The target is a cysteine desulfurase from an unclassified Ligilactobacillus, possibly just one domain of it.

Target sequence: MAYEKQAQLKGDSRRFGLATTIKKYTLRDTGFIPTKAGRFQLDRKLNPDEADNRSVRLKITVNQDLTGFKMAVVTANEMQAVNIFKQPDKYATELEQLNFTLQELIDRGALAEC

Starting nanobody (VHH), numbered sequentially along the chain: EVQLQASGGGLVQAGGSLRLSCAASGSIKYIFYMAWYRQSPGKERELVAKSFTSVTILADSVKGRFTISNDAAKNTVDLQMNSLKPEDTAVYYCNAVVRRAGAPPGSTDEVWGQGTQVTVSS

Backbone model:
Amino acid sequence: MAYEKQAQLKGDSRRFGLATTIKKYTLRDTGFIPTKAGRFQLDRKLNPDEADNRSVRLKITVNQDLTGFKMAVVTANEMQAVNIFKQPDKYATELEQLNFTLQELIDRGALAEC
Amino acid sequence: EVQLQASGGGLVQAGGSLRLSCAASGSIKYIFYMAWYRQSPGKERELVAKSFTSVTILADSVKGRFTISNDAAKNTVDLQMNSLKPEDTAVYYCNAVVRRAGAPPGSTDEVWGQGTQVTVSS
Repeated sequence: MAYEKQAQLKGDSRRFGLATTIKKYTLRDTGFIPTKAGRFQLDRKLNPDEADNRSVRLKITVNQDLTGFKMAVVTANEMQAVNIFKQPDKYATELEQLNFTLQELIDRGALAEC
Repeated sequence: EVQLQASGGGLVQAGGSLRLSCAASGSIKYIFYMAWYRQSPGKERELVAKSFTSVTILADSVKGRFTISNDAAKNTVDLQMNSLKPEDTAVYYCNAVVRRAGAPPGSTDEVWGQGTQVTVSS
């Protein structure tokens, strides 16, 4: 999939971009792990009370030069995107954790809401 | 130093309507969500409705009868209660999860209002 300047999670009305002030230390300090290809990946379980093999996950990958990214909420095996906004009763915990995480990334200068 | 003020409770006949309002005030940087809970005597407190910015949750027992709405500019959340039943009788509590002004990134605080009595007579 192509890296883009803006991204939107499946079912979310909000759009996000990389913050213009983003630096590699910002990504390191907010929990991104560098990959062998030089990208930066955040992978976070969205339900701390759910088993690892069942919890949906937030995945964000930022390209090497910090000009584009991808983001998705995916199944635990990462094979399918999940629309947690369509079933908010079922995914109440995941919505809370998603929003706490996105706001932390905005506050720390990794993302911006568009 | 964050406070929640609830209003709008009272006595109403079955089939009637009430609107509860809750306003958050104090040193608030962000409100992550606001919610309404209720507690009947001898029962545990239960979620009635929760409002994120663009997504809401309603308990099954109130779907189709209650709606929740927020006004981010005023830091308020309202619960419109229609087709009220005697089993809706309870103390209704406003709840919010916030980041206080000056708090470190990643921190959250849960805040509760004092509660307002709703009594539905048959």

All structures and binding effects here are model predictions, and experiments might show something different.

## Step 1: Y33E/S54L

Y33E/S54L is expected to hurt binding badly. In the parent sequence, Y33 of CDR1 rests against target E96, while S54 of CDR2 only grazes target S13. The variant has no reliable docked structure. A glutamate beside E96 could be repelled, and leucine may be too large for position 54, but their effects cannot be separated. The parent stays.

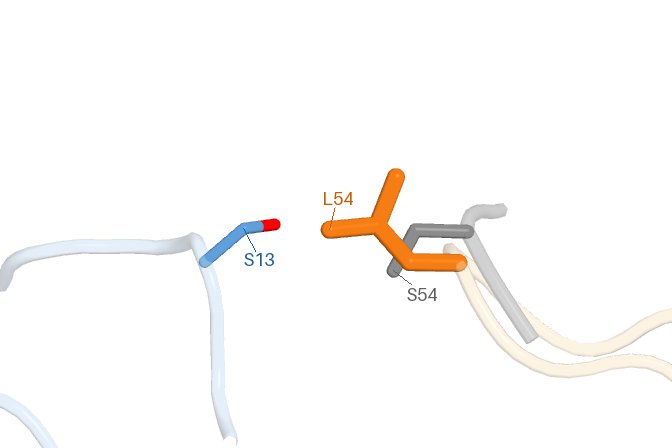
S54L near target S13, with the variant overlaid on the parent's pose, the old side chain gray, the new one orange and target residues blue. The close-ups each come from a single predicted structure, whose polar contacts are dashed; only those that persist from model to model count as bonds in the text.

## Step 2: F52W

F52W, in CDR2, is also expected to hurt a great deal. The binder's F52 lies against L95 and E96 on a target helix, and with tryptophan the complex can no longer be modelled with confidence. The larger double ring probably does not fit there, so the parent stays.

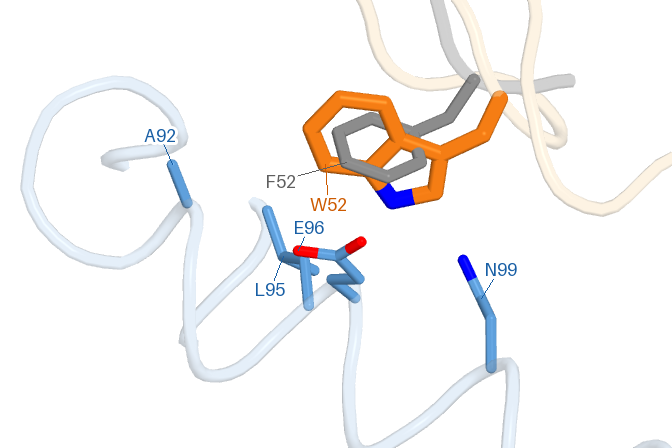
F52W with target A92, L95, E96 and N99.

## Step 3: F32E/F52N

For F32E/F52N, the expected harm is large. The parent's F32, in CDR1, meets target F100 and Q103, and its F52 meets target L95 and E96. The variant finds no convincing placement. Trading both rings for polar groups plausibly removes useful nonpolar contact, although either change could be responsible. Neither is kept.

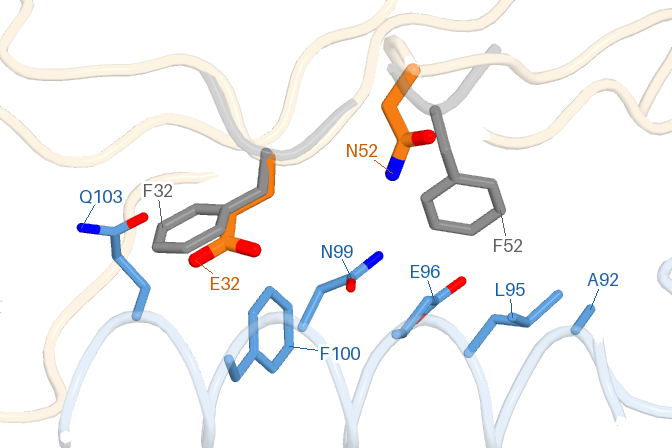
F32E/F52N overlaid on the parent's pose, with target L95, E96, F100 and Q103 among the residues drawn.

## Step 4: F32Y

F32Y is expected to make little difference. Tyrosine keeps the ring and touches the same target residues, F100 and Q103, so its hydroxyl seems tolerated without adding anything. Elsewhere, binder P105 gains contact with target D107, and binder I57 loses target D89. The parent retains F32.

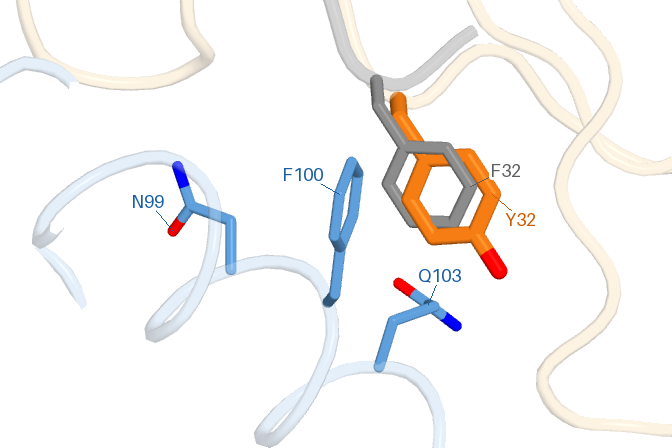
F32Y beside target N99, F100 and Q103.

## Step 5: F32L/V55L

Together, F32L/V55L is expected to hurt severely. The first change removes the aromatic ring facing target F100 and Q103. The second enlarges a CDR2 side chain that sits against target P88. No dependable binding position emerges. Both new residues are hydrophobic, which suggests that shape matters at one or both sites. The pair is dropped.

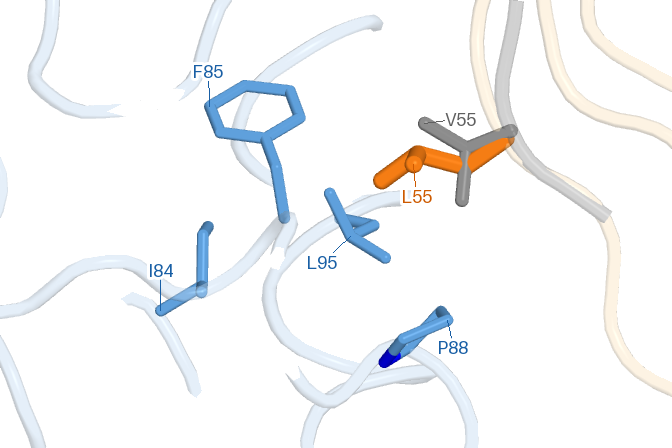
V55L with target I84, F85, P88 and L95.

## Step 6: I57W

I57W is expected to hurt substantially. In the parent, I57 of CDR2 contacts target P88 and D89 in a loop and A92 in the following helix. With tryptophan, the binder's placement becomes uncertain. A broad, rigid ring may be unable to settle where the compact isoleucine fits, and I57 stays.

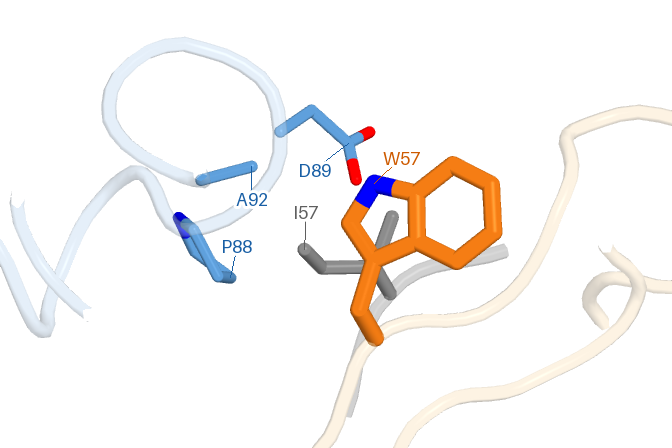
I57W facing target P88, D89 and A92.

## Step 7: S54I

A large loss is expected from S54I, which hurts even without a second change. The parent's serine merely brushes target S13, yet isoleucine leaves no trustworthy model of the complex. Branching next to the backbone could crowd the target or disturb the CDR2 loop. Light contact need not mean spare room. The change is discarded.

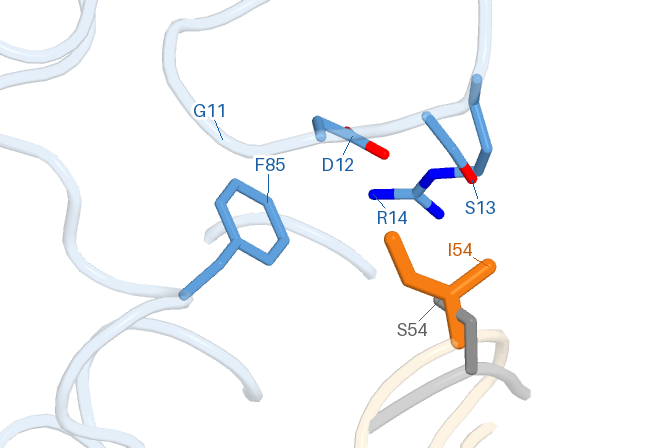
S54I near target G11, D12, S13, R14 and F85.

## Step 8: Y33R/I57V

Y33R/I57V is expected to hurt heavily. Arginine replaces the ring lying against target E96, and valine shortens the side chain touching target P88, D89 and A92. Arginine could in principle pair with E96, but the variant does not dock convincingly. Which change is at fault remains open, and the parent is unchanged.

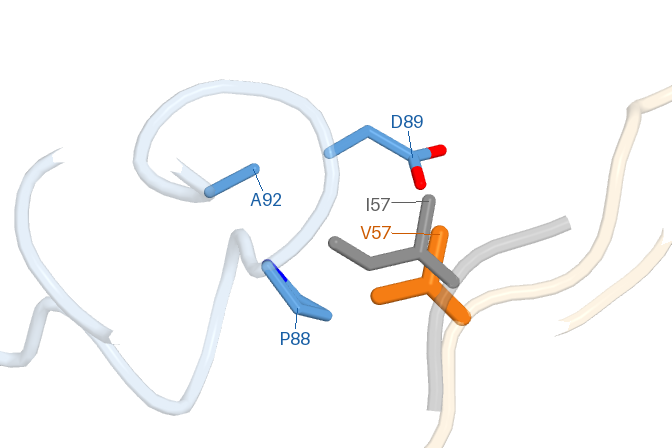
I57V beside target P88, D89 and A92.

## Step 9: F52L

The expected effect of F52L is roughly neutral. Leucine holds the contact with target L95 but gives up E96, and binder I57 again loses target D89. Position 52 therefore seems to need a hydrophobic side chain of suitable size, aromatic or not. With no clear gain, F52 remains.

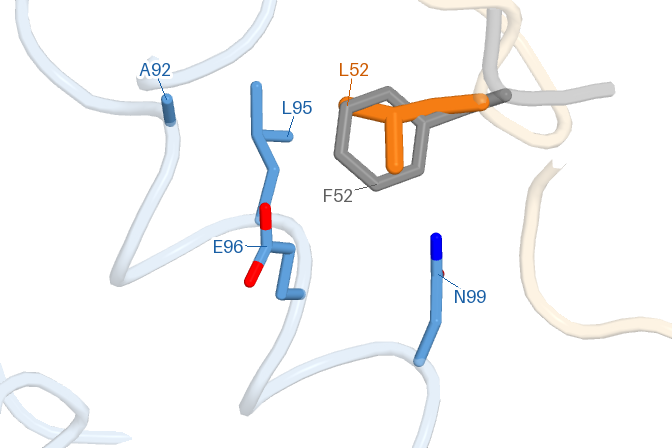
F52L with target A92, L95, E96 and N99.

## Step 10: Y30F

Y30F, in CDR1, is expected to hurt. The binder's Y30 lies against target Q103 and D107 and forms a hydrogen bond with D107. Phenylalanine still touches both, but has no hydroxyl to donate to the carboxylate. The missing bond is the likely cost, and tyrosine is retained.

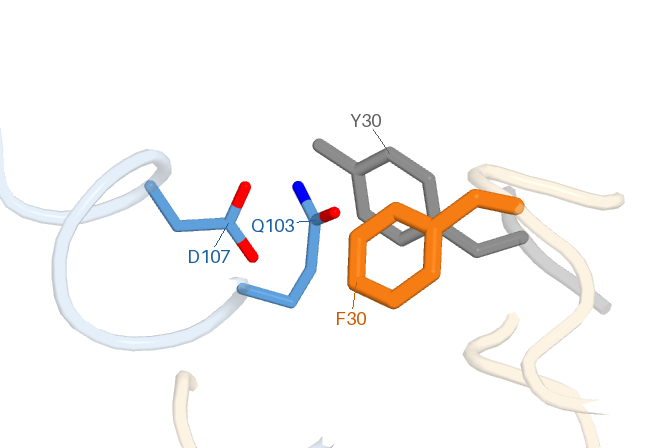
Y30F beside target Q103 and D107.

## Step 11: I57F

With I57F, predicted binding is hurt badly. The parent's isoleucine meets target P88, D89 and A92, whereas the phenylalanine variant cannot be positioned reliably. Read alongside I57W, this suggests that the site accommodates aromatic rings poorly. The parent keeps I57.

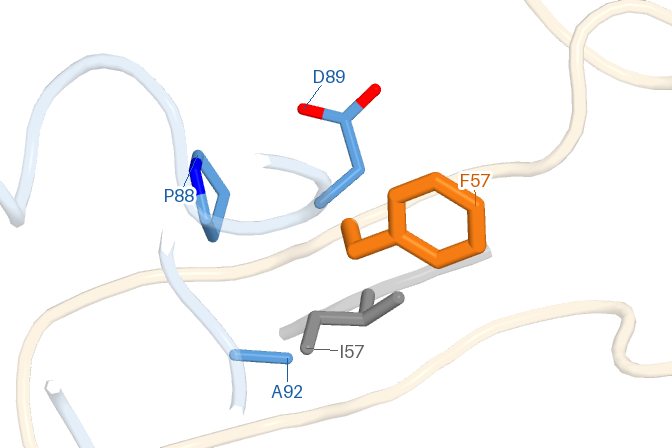
I57F facing target P88, D89 and A92.

## Step 12: L58K

L58K is expected to hurt. The parent's L58, in CDR2, has only marginal contact with target D89. A lysine near that acid looks attractive, but the variant has no well-defined bound structure. The contacts do not explain the loss, and the change is not kept.

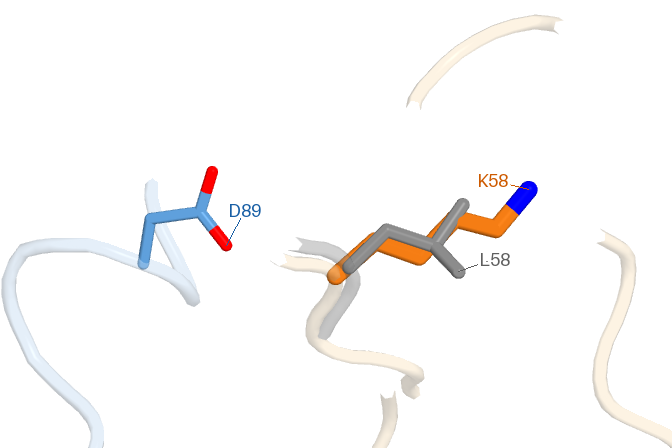
L58K near target D89.

## Step 13: S54P

S54P is expected to help. Where serine only skimmed target S13, proline sits against target F85, and the backbone of neighboring binder T53 gains a hydrogen bond to target N99. Proline offers a compact nonpolar ring and restricts the backbone. It may thus hold CDR2 in a favorable shape without the projecting bulk of leucine or isoleucine. This variant becomes the parent sequence.

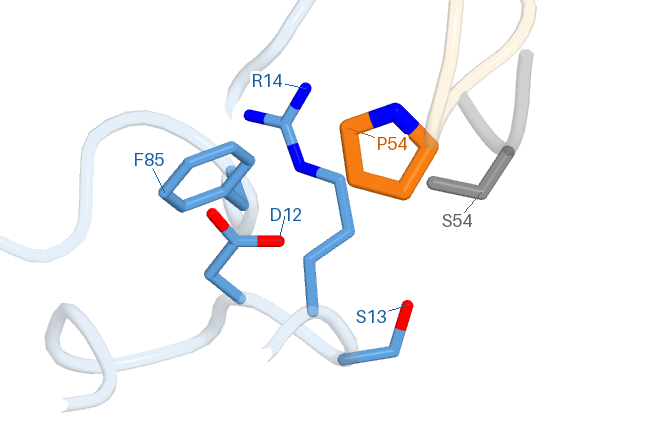
S54P with target D12, S13, R14 and F85.

## Step 14: G106N

Against the new parent, G106N is expected to neither help nor hurt. Glycine 106, in the binder's CDR3, is just within reach of target E104, and asparagine makes fuller contact with it. The benefit may be offset by lost backbone freedom, or may simply be too small to matter. G106 stays.

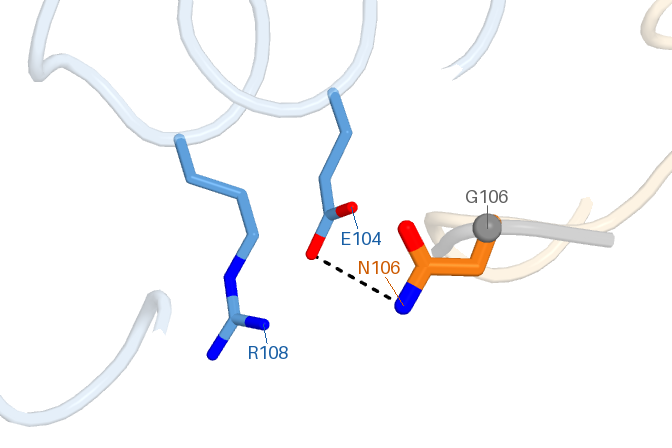
G106N near target E104 and R108.

## Step 15: R99F

R99F, also in CDR3, is expected to hurt. The binder's R99 forms a salt bridge with target D107, while phenylalanine hardly reaches that residue and has no charge to offer it. As with Y30F, the loss suggests that D107 favors polar partners. Arginine is kept.

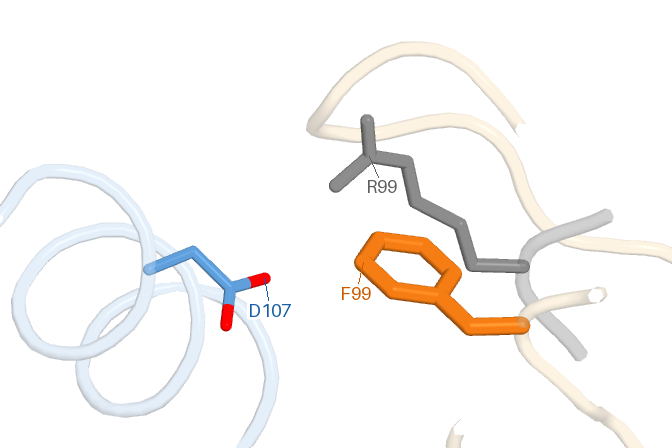
R99F beside target D107.

## Step 16: I57L

I57L is expected to leave binding about the same. In the current parent, I57 touches target P88 and D89, and leucine keeps only D89. An aliphatic side chain of equal size appears acceptable where the aromatic rings were not. It brings no advantage, so I57 stays.

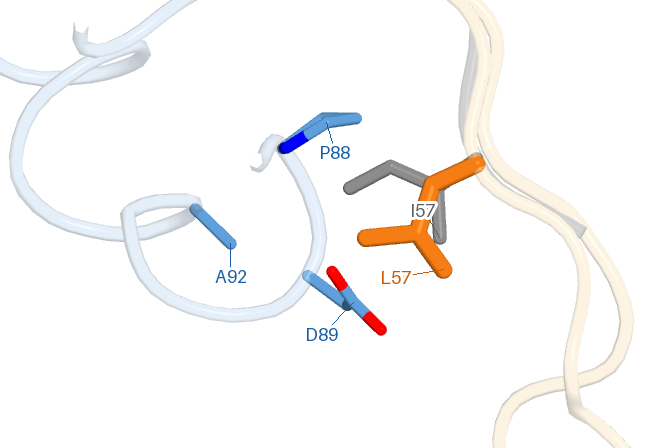
I57L facing target P88, D89 and A92.

## Step 17: F52K

F52K is expected to hurt greatly. The binder's F52 rests against target L95 in this parent, and with lysine the model loses confidence in the complex. Although target E96 is nearby, placing a charge against L95 probably costs more than any attraction repays. The change is dropped.

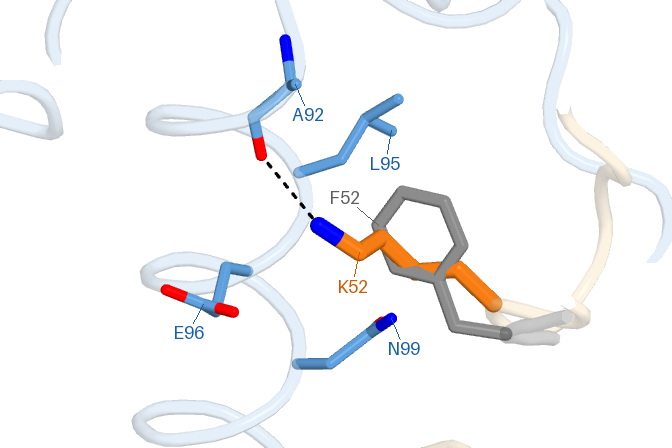
F52K with target A92, L95, E96 and N99.

## Step 18: K29H/V97K

K29H/V97K is expected to help. In CDR1, K29 was only glancing target D107, whereas H29 lies against it and forms a hydrogen bond. In CDR3, V97 touched target F100, while K97 has no consistent partner on the target. The histidine bond is a plausible source of the gain, but neither change is tested alone, so neither can be credited. Both enter the parent sequence.

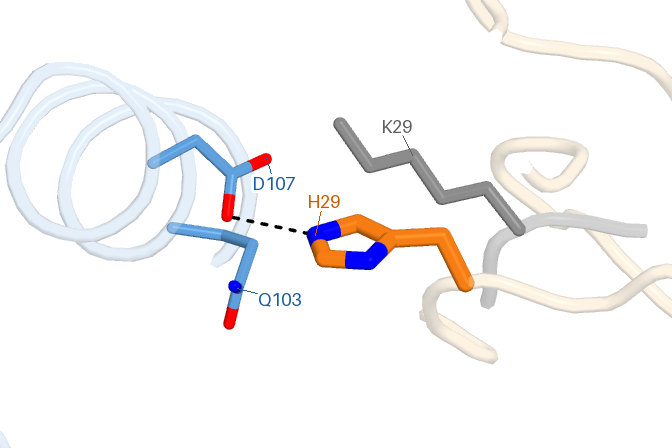
K29H beside target Q103 and D107.

## Step 19: F52M

On this parent, F52M is expected to help. Methionine touches target L95 and E96, as the phenylalanine it replaces does here. Around it, binder F32 gains contact with target N99, and binder K97 reaches target F100. Meanwhile, binder T53 loses target R14, binder I57 loses target D89, and the backbone of binder G106 loses a hydrogen bond to target E104.

Methionine is uncharged like leucine and flexible like lysine, but slimmer than phenylalanine or tryptophan. That combination may let the binder settle better against the helix, though the contacts alone do not establish this. The change is kept.

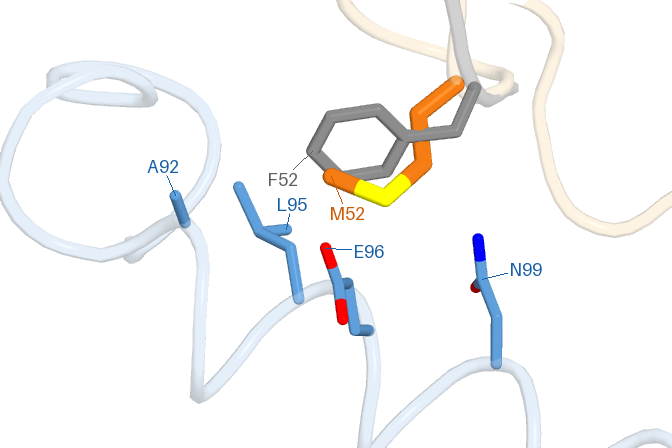
F52M with target A92, L95, E96 and N99.

## The final design

The best design carries K29H/F52M/S54P/V97K. It is expected to bind far better than the starting nanobody, and its interface is modelled with confidence.

Final sequence: EVQLQASGGGLVQAGGSLRLSCAASGSIHYIFYMAWYRQSPGKERELVAKSMTPVTILADSVKGRFTISNDAAKNTVDLQMNSLKPEDTAVYYCNAKVRRAGAPPGSTDEVWGQGTQVTVSS

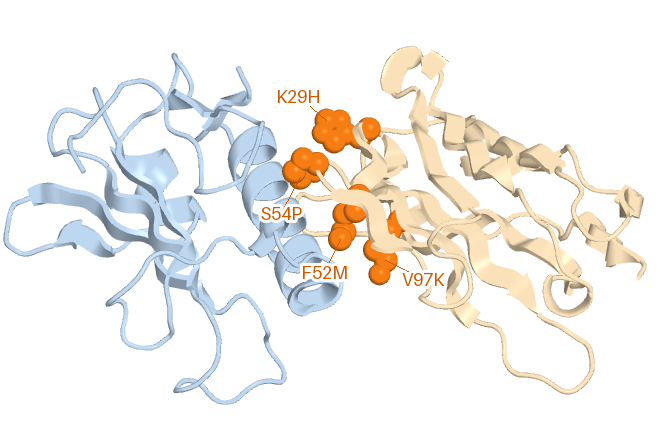
The whole final complex, with the target pale blue, the binder pale orange and the side chains that differ from the start as orange spheres.

## What the target wants from a binder

The predictions favor nonpolar side chains of modest size in CDR2, facing target F85, P88, A92 and L95. At binder position 52, methionine is preferred, with phenylalanine or leucine acceptable. Proline suits 54, valine remains at 55, and isoleucine or leucine serves at 57. The binder's T53 adds a backbone hydrogen bond to target N99.

Along the target helix, phenylalanine or tyrosine at binder position 32 covers F100 and Q103. Target F100 also meets binder K97 and T108, while target E96 has binder Y33 against it and a salt bridge to binder K50. Binder P105 meets target R108, and framework K63 pairs with target D89, despite the like charge of binder D60 nearby. Apart from position 32, none of these is tested singly.

At target D107, the predictions favor hydrogen bond donors and positive charge, supplied in the final design by H29 and R99. Tyrosine is preferred at binder position 30 in the starting design, though in the final one it touches only target Q103.

The changes to avoid, by these predictions, are tryptophan or lysine at binder position 52, isoleucine at 54, aromatic rings at 57, lysine at 58, and phenylalanine in place of the polar side chains at 30 and 99.